# Substitutions in a minibinder against phosphoribosylglycinamide formyltransferase

The target was phosphoribosylglycinamide formyltransferase from Sphingomonadales.

Target sequence: MLAQTPVAIVPGDTAESLARRVQFAEHQLYPATLAAFVTRERSPDYLRGRVRELAMALPEADEVVSHGMPCFGIVKGKKFAYFTEDHHGDGKIALLVKISGADEQAALIEMDADRYYRPAYFGDGWVGIRLDLGDTDWDAIGEWLRKSWLAVAPKKLAGLMAVAEDF

Starting binder: MREIEAKAELAEIFGDKYLLIAAKPEFYEELKELVEDLKPEGERARINQLPNGVAIATIKLKD

Computed backbone of the complex, before any changes:
């Protein structure tokens, strides 16, 4: 290996731990201009990870990645969420979730048009929620995911959720 | 392992047989061990924890 990247060597290092540290340092050096100026709250990787963690905590949730877009659904069932980046050129990083319909979509957009929007190609039963504003309320995102999951869940899974929430 | 205070149901979901379990937060680790014991070889088993701490398990059973 070329010794071009400075790294700390500490007591207890193994060849494996040092190799991982060197690899991380090389990624920081070369991709640093791409990522170093993006705050964590707006980083696509961070936002995707937070959404995945919350979505996959729901019973029988499953992830399918299509063209780089995580899609979350119930195993053998319907999708309840999408994580999107620059969806059809819109420049947004967002969570798409099911809602009750056009009236709810319009109400959310009227309440906060900077955060809620009508996602391209999804229709009135979905809403986009911006994640790239730097102030995401992750408890609220978890609730949106739970409600969307409930909207598509088969009866027995919805019942399990209801029993669990009443504990 | 101590006895787990839980609610459980056998269910059919999209044609598959499941054991569905909800247990209080203090039994999460016990439920995790139970899921490993009950899981039929080659079938799916999941354990999740809700925001209120309650543990949920979904165990796909053999046909």
């Amino acid at each position: 290996m070329l010794a071009q990247t400075p790294v700390a060597i500490v007591p207890g290092d193994t060849a494996e731990s040092l190799a991982r540290r060197v690899q991380f340092a090389e990624h920081q050096l070369y991709p640093a201009t791409l990522a170093a100026f993006v705050t964590r709250e707006r980083s696509p990787d961070y936002l995707r990870g937070r959404v995945r963690e919350l979505a996959m905590a729901l019973p029988e949730a499953d992830e399918v990645v299509s063209h780089g877009m995580p899609c979350f659904g119930i195993v053998k069932g319907k999708k309840f969420a999408y994580f999107t980046e620059d969806h059809h050129g819109d420049g947004k990083i967002a969570l798409l979730v099911k809602i009750s319909g056009a009236d709810e979509q319009a109400a959310l957009i009227e309440m906060d048009a900077d955060r809620y929007y009508r996602p391209a190609y999804f229709g009135d039963g979905w809403v986009g929620i911006r994640l790239d504003l730097g102030d995401t309320d992750w408890d609220a995102i978890g609730e949106w995911l739970r409600k969307s999951w409930l909207a598509v869940a088969p009866k027995k899974l919805a019942g399990l959720m209801a029993v669990a929430e009443d504990f | 392992m101590r006895e787990i205070e839980a609610k459980a149901e056998l269910a059919e979901i999209f044609g598959d047989k499941y054991l569905l379990i909800a247990a209080k937060p203090e039994f999460y680790e016990e439920l995790k061990e139970l899921v490993e014991d009950l899981k039929p070889e080659g079938e799916r088993a999941r354990i999740n924890q809700l925001p209120n701490g309650v543990a949920i398990a979904t165990i796909k059973l053999k046909d």

Nothing was measured: all structures and effects on binding were predicted by a model.

## F14L, R46I and A57W

Relative to the starting design, F14L, R46I and A57W together were predicted to strongly disfavor complex formation. Binder loop residue Phe14 had packed against target Lys76, Gly77 and Pro154, Arg46 in strand 3 had hydrogen-bonded to the target Ala61 backbone, and Ala57 in strand 4 had grazed target Leu160. Isoleucine cannot make that side-chain bond, but the mutant could not be placed reliably, leaving the cause unresolved.

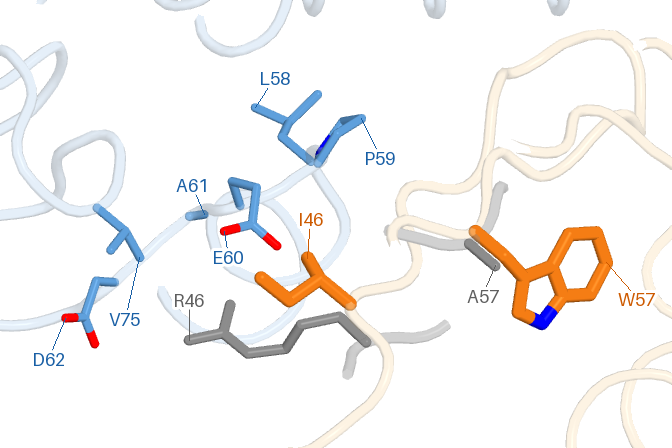
R46I and A57W overlaid on the earlier pose, with old side chains gray, new ones orange and target residues, including Glu60 and Ala61, blue. In every panel, a dashed line is a polar contact in that particular model; a bond that most other predictions lack is treated as absent in the text.

## F14M, V54I and I56A

Modelling F14M, V54I and I56A suggested much poorer binding. Binder Met14 and Ile54 kept their predecessors' partners. In strand 4, however, Ile56 had reached target Pro59, Leu160 and Ala164, whereas alanine reached only Leu160. An underfilled hydrophobic patch was a plausible cause, although I56A was not tested alone.

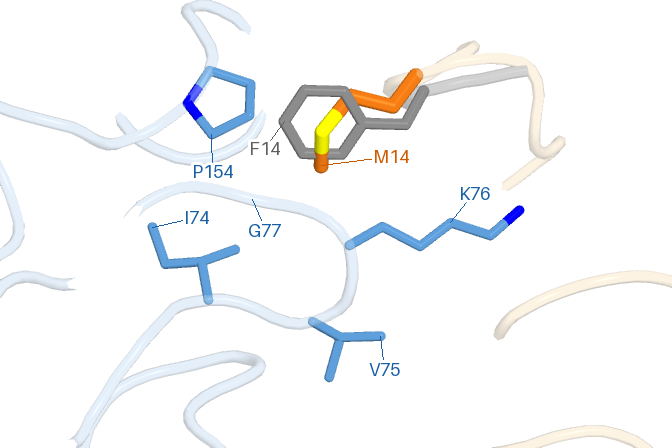
F14M beside target Lys76, Gly77 and Pro154.

## D16L, L20M and N52R

With D16L, L20M and N52R, binding was expected to fall sharply. Binder Asp16 had formed a salt bridge with target Lys76, its strand 2 neighbor Leu20 had packed on target Lys156 and Leu160, and loop residue Asn52 had hydrogen-bonded to the target Ala164 backbone. Leucine removed the charge needed for the bridge, but without a dependable pose no single substitution could be blamed.

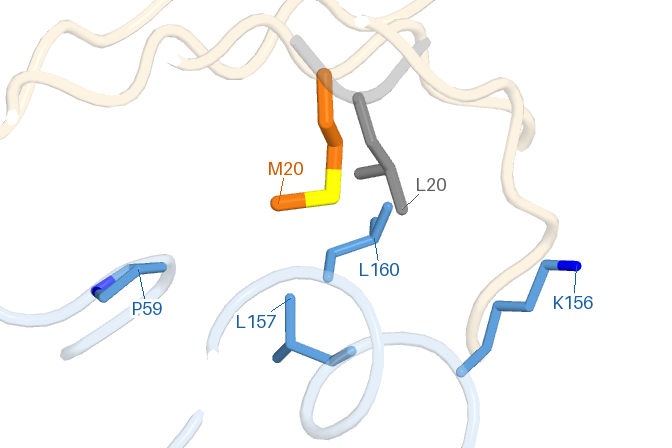
L20M with target Pro59, Lys156, Leu157 and Leu160.

## Y28L

Relative to the starting design, Y28L appeared in the model to favor complex formation. Neither tyrosine nor leucine at this position in the binder's helix touched the target consistently, so the contacts did not explain the gain. This mutant became the current lead.

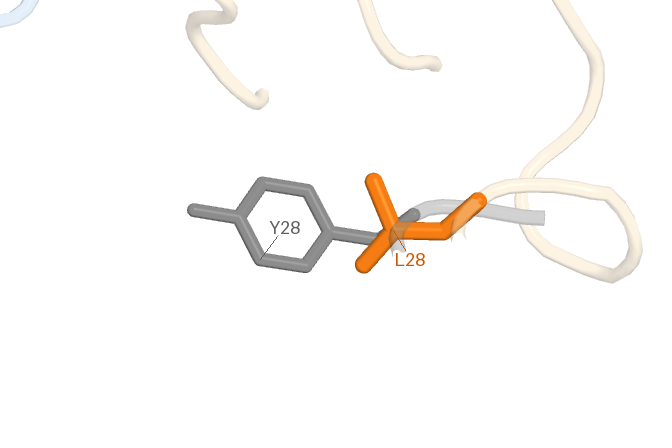
Y28L, with no target residue near enough to draw.

## F14W, L20V and L50F

Calculations on F14W, L20V and L50F suggested far weaker binding than for the current lead, and gave no trustworthy pose. Binder Leu50, in strand 3, had rested on target Met161, Ala164 and Glu165. Larger rings at positions 14 and 50 may have crowded the interface, or valine may have been too short to replace Leu20 against the target helix.

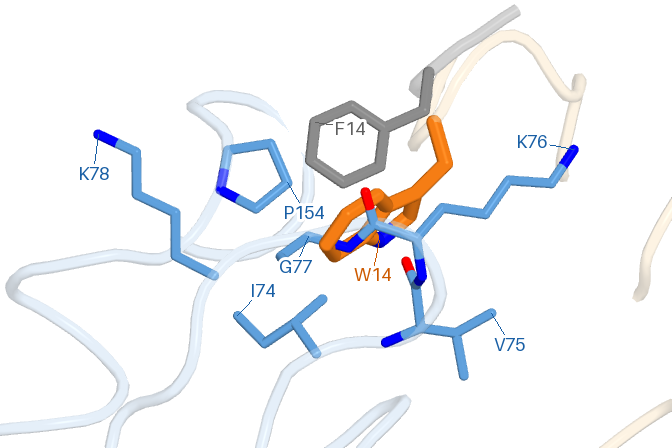
F14W overlaid on the earlier pose, near target Lys76, Gly77 and Pro154.

## Y18M, A23V and L34K

Once Y18M, A23V and L34K were introduced, binding was expected to increase. Binder Tyr18, in strand 2, had packed against and hydrogen-bonded to target Glu60, which methionine only brushed. Position 23 stayed at the fringe of target Phe167, and helix position 34 made no lasting contact. The contacts did not account for the improvement, but the tyrosine's bond appeared dispensable. All three substitutions were carried forward.

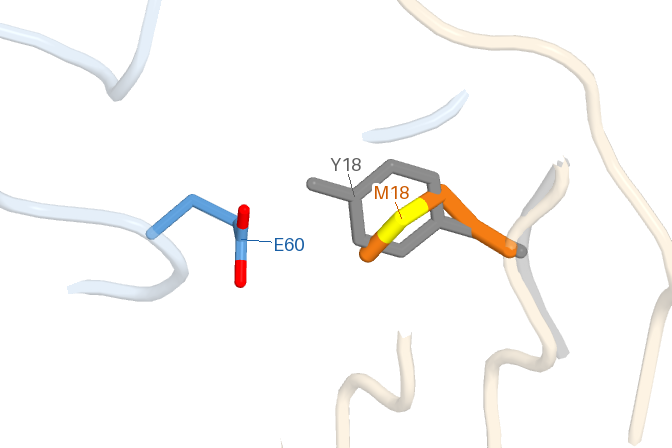
Y18M beside target Glu60.

## I13L, F14Y and D16S

Relative to the current lead, I13L, F14Y and D16S were predicted to disfavor complex formation. In binder strand 1, Leu13 kept target Pro154 and Leu157 but lost Lys156, while Tyr14 packed as phenylalanine had. Ser16 replaced the salt bridge to target Lys76 with a hydrogen bond. A neutral hydroxyl may be a poorer partner for lysine than a carboxylate, though this change was not isolated.

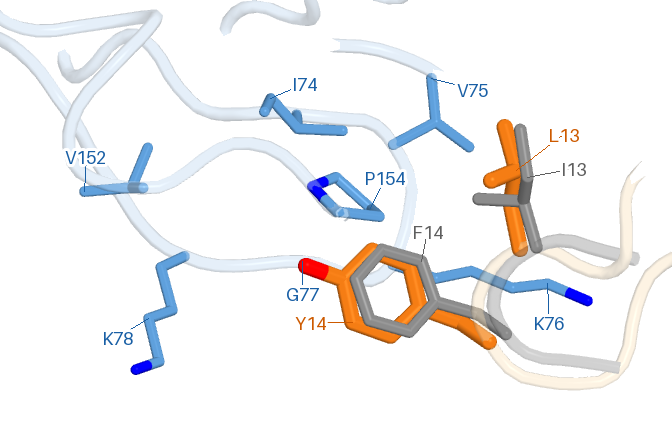
F14Y and I13L near target Lys76, Gly77 and Pro154.

## E9R

Modelling E9R suggested much poorer binding. Binder Glu9, in strand 1, had packed against target Lys156 and formed a salt bridge with it. Arginine hardly reached that lysine, and binder Ile13 and Leu20 lost contact with it too. The charge reversal probably turned attraction into repulsion and loosened the surrounding packing.

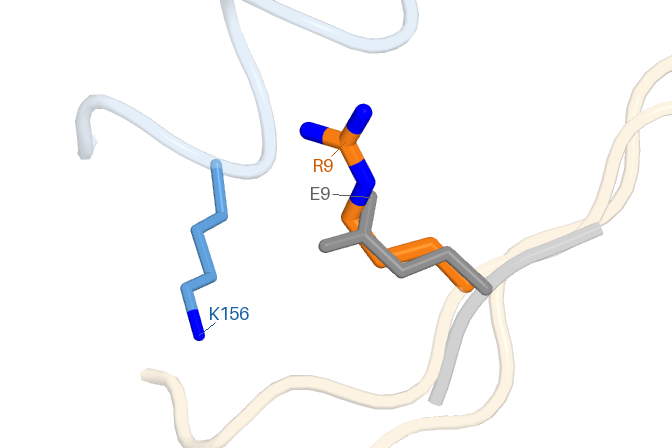
E9R beside target Lys156.

## V54S

With V54S, binding was expected to stay about level with the current lead. Serine in binder strand 4 retained valine's packing on target Ala164 and Phe167 and added a hydrogen bond to the Ala164 backbone, while binder Ile13 lost some of its packing. The site apparently tolerated a small polar residue, but the substitution was not kept.

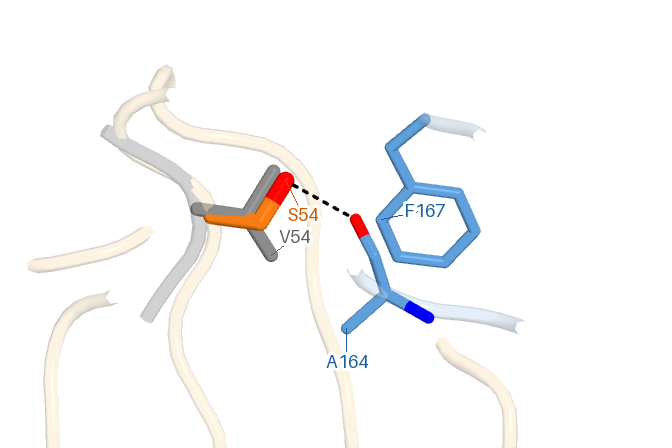
V54S with target Ala164 and Phe167.

## F14N, F27Y and V54A

Relative to the current lead, F14N, F27Y and V54A were computed to favor complex formation. Binder Asn14 gave up target Gly77 and Pro154, stayed against Lys76 and gained a hydrogen bond to the Val75 backbone. An amide may suit the exposed backbone of this target loop better than a phenyl ring, although the credit could not be separated. Binder Ala54 still packed on target Ala164 and Phe167, and loop position 27 remained out of steady contact. This mutant became the current lead.

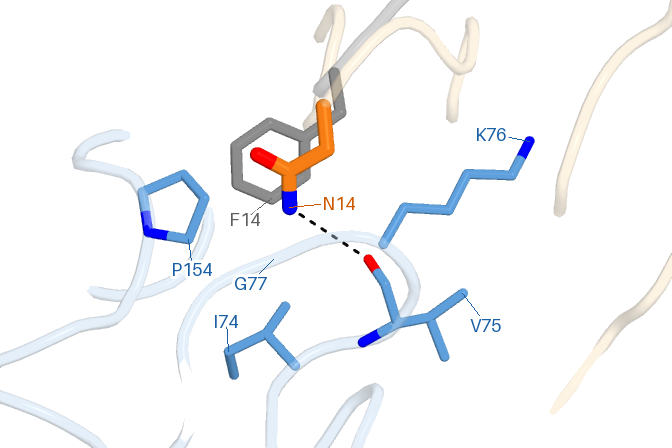
F14N beside target Val75, Lys76, Gly77 and Pro154.

## K24R

Calculations on K24R suggested essentially unchanged binding. Lysine and arginine in this binder loop both lay against target Phe167, consistent with either long, positive side chain suiting the aromatic ring. Binder Ala22 lost its contact with that ring, and Lys24 was retained.

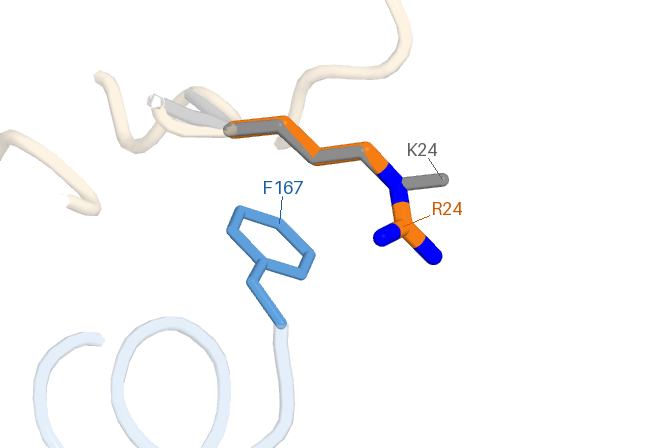
K24R beside target Phe167.

## E9S, R46W and T58S

Once E9S, R46W and T58S were introduced, binding was expected to drop steeply. Binder Ser9 lost the salt bridge to target Lys156, and Trp46 lost the bond to the target Ala61 backbone, only skimming Glu60. Ser58, in strand 4, preserved threonine's packing and hydrogen bond with target Glu60. Given the E9R result, the missing acid at position 9 was a likely contributor.

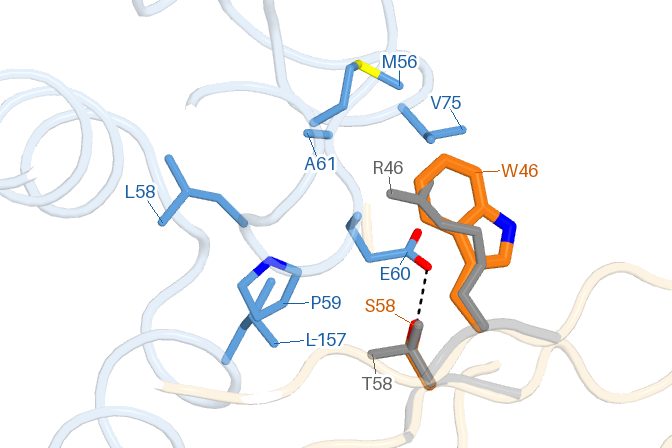
R46W and T58S near target Pro59, Glu60 and Ala61.

## V23I

Relative to the current lead, V23I was predicted to leave complex formation largely unaffected. Both side chains, in binder strand 2, made only glancing contact with target Phe167, so the added carbon probably had little to pack against. Nearby contacts shifted without net benefit, and Val23 remained.

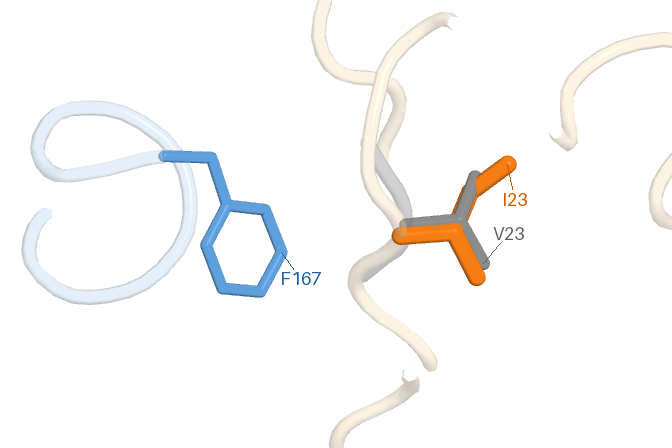
V23I beside target Phe167.

## K7R, L10A and L20E

Modelling K7R, L10A and L20E suggested far poorer binding, with no reliable placement on the target. In binder strand 1, Lys7 had packed on target Val163 and Phe167, and the Leu10 backbone had hydrogen-bonded to target Lys156. Binder Leu20 had packed on target Lys156 and Leu157. Burying a carboxylate there could be costly, though the other substitutions may also have mattered.

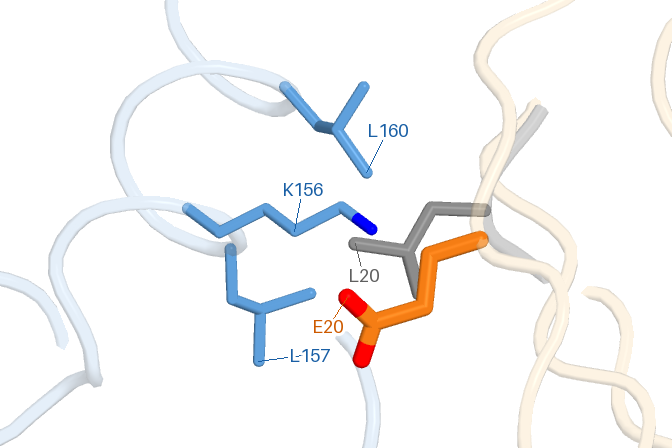
L20E with target Pro59, Lys156, Leu157 and Leu160.

## I4M, E26Q and N48V

With I4M, E26Q and N48V, binding was expected to rise above that of the current lead. Binder loop positions 4 and 26 had no stable target contact before or after. In strand 3, Val48 surrendered asparagine's hydrogen bonds to the backbone of target Met56 and Ala57, but packed on Leu58 as well as Ala57 and Pro59. Nonpolar packing and valine's preference for strands may have outweighed those bonds, although N48V was not tested alone. All three substitutions were carried forward.

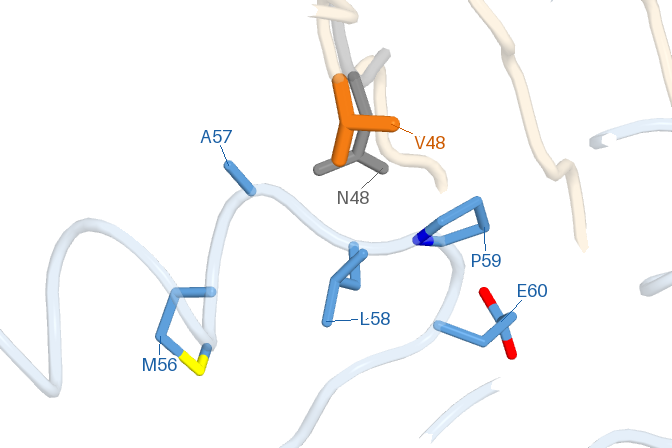
N48V with target Met56, Ala57, Leu58 and Pro59.

## T58H

Relative to the current lead, T58H was predicted to strongly disfavor complex formation. Histidine kept threonine's hydrogen bond to target Glu60, added one to its backbone and packed on Pro59. However, binder Ile56 lost target Pro59, Val48 lost Leu58, and Leu20 lost Lys156. The larger ring may have displaced neighboring packing that was worth more than its own new contacts.

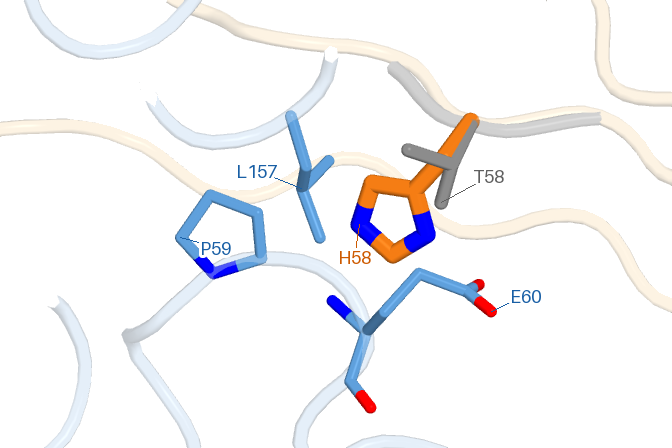
T58H with target Pro59, Glu60 and Leu157.

## R46Y

Calculations on R46Y suggested little change in binding. Binder Tyr46 exchanged arginine's hydrogen bond to the target Ala61 backbone for packing on Glu60. That bond therefore seemed replaceable, and its loss alone was unlikely to explain the mutants containing R46I or R46W. Arg46 was retained.

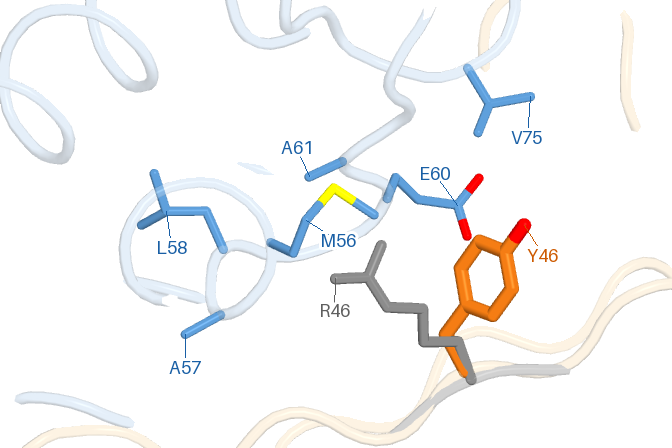
R46Y near target Glu60 and Ala61.

## K7I, I13L and I21V

Once K7I, I13L and I21V were introduced, binding was expected to remain near that of the current lead. Binder Ile7 kept target Leu160 and traded Val163 for Phe167, Leu13 added target Leu157 to its contact with Pro154, and position 21 in strand 2 still just grazed target Leu160. These positions seemed to accept alternative aliphatic side chains, but none was adopted.

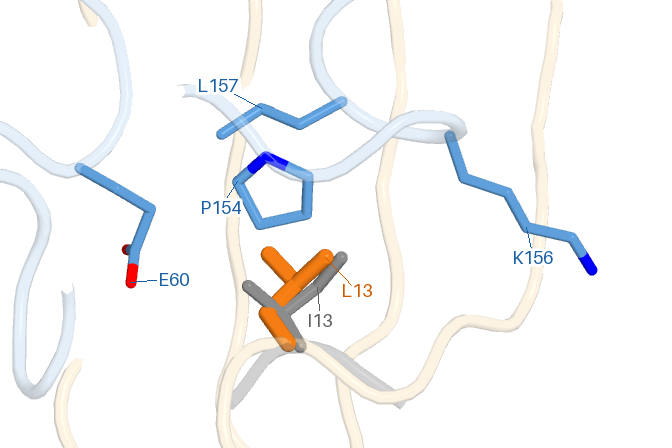
I13L with target Pro154, Lys156 and Leu157.

## I13L, D16E and T58I

Relative to the current lead, I13L, D16E and T58I were computed to strongly disfavor complex formation. Binder Leu13 again reached target Leu157. Glu16 kept the salt bridge to target Lys76, but its longer side chain brought negative charge close to target Glu60. Binder Ile58 packed on target Pro59 and Glu60 without threonine's hydrogen bond. Since I13L had been tolerated in the preceding mutant, charge repulsion and the lost hydroxyl were the likelier causes.

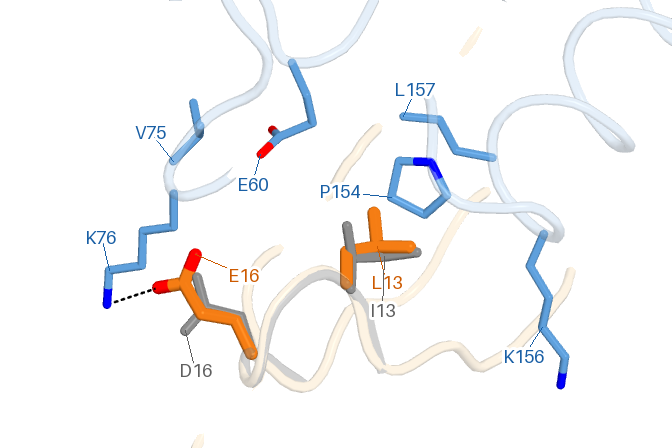
I13L and D16E near target Glu60, Lys76, Pro154 and Leu157.

## Final design and preferences of the target

The best design was the lead obtained with I4M, E26Q and N48V, which also carried F14N, Y18M, A23V, F27Y, Y28L, L34K and V54A. It had a confidently modelled interface and was predicted to bind far better than the starting design.

Final binder: MREMEAKAELAEINGDKMLLIAVKPQYLEELKEKVEDLKPEGERARIVQLPNGAAIATIKLKD

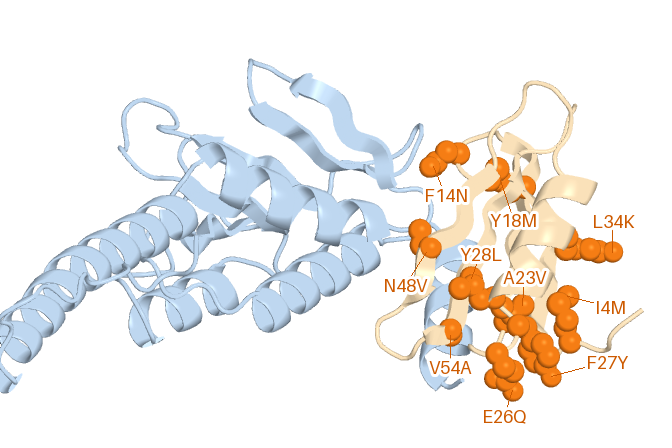
The final complex, with the target pale blue, the binder pale orange and side chains differing from the start as orange spheres.

The predictions favored a binder that paired charges around an aliphatic center. The clearest preference was for an acid at binder position 9, facing target Lys156. Binder Asp16 and Asn14 engaged the target loop at Val75 and Lys76, while Arg44 and the compact hydroxyl side chain of Thr58 met target Glu60. Binder Val48 and Ile56 covered target Pro59, and Leu20, Leu50 and Ile56 lay along the target helix from Lys156 to Glu165. Alanine or serine sufficed at binder position 54, beside target Ala164 and Phe167, and positions 23, 24 and 46 allowed some variation.

The predictions argued most directly against arginine at binder position 9 and histidine at 58. Evidence from combined substitutions also cautioned against replacing Leu20 or Asp16, shortening Ile56, removing the hydroxyl at 58, or placing other large, mainly nonpolar side chains at 14. Additional hydrogen bonds did not by themselves improve predicted binding.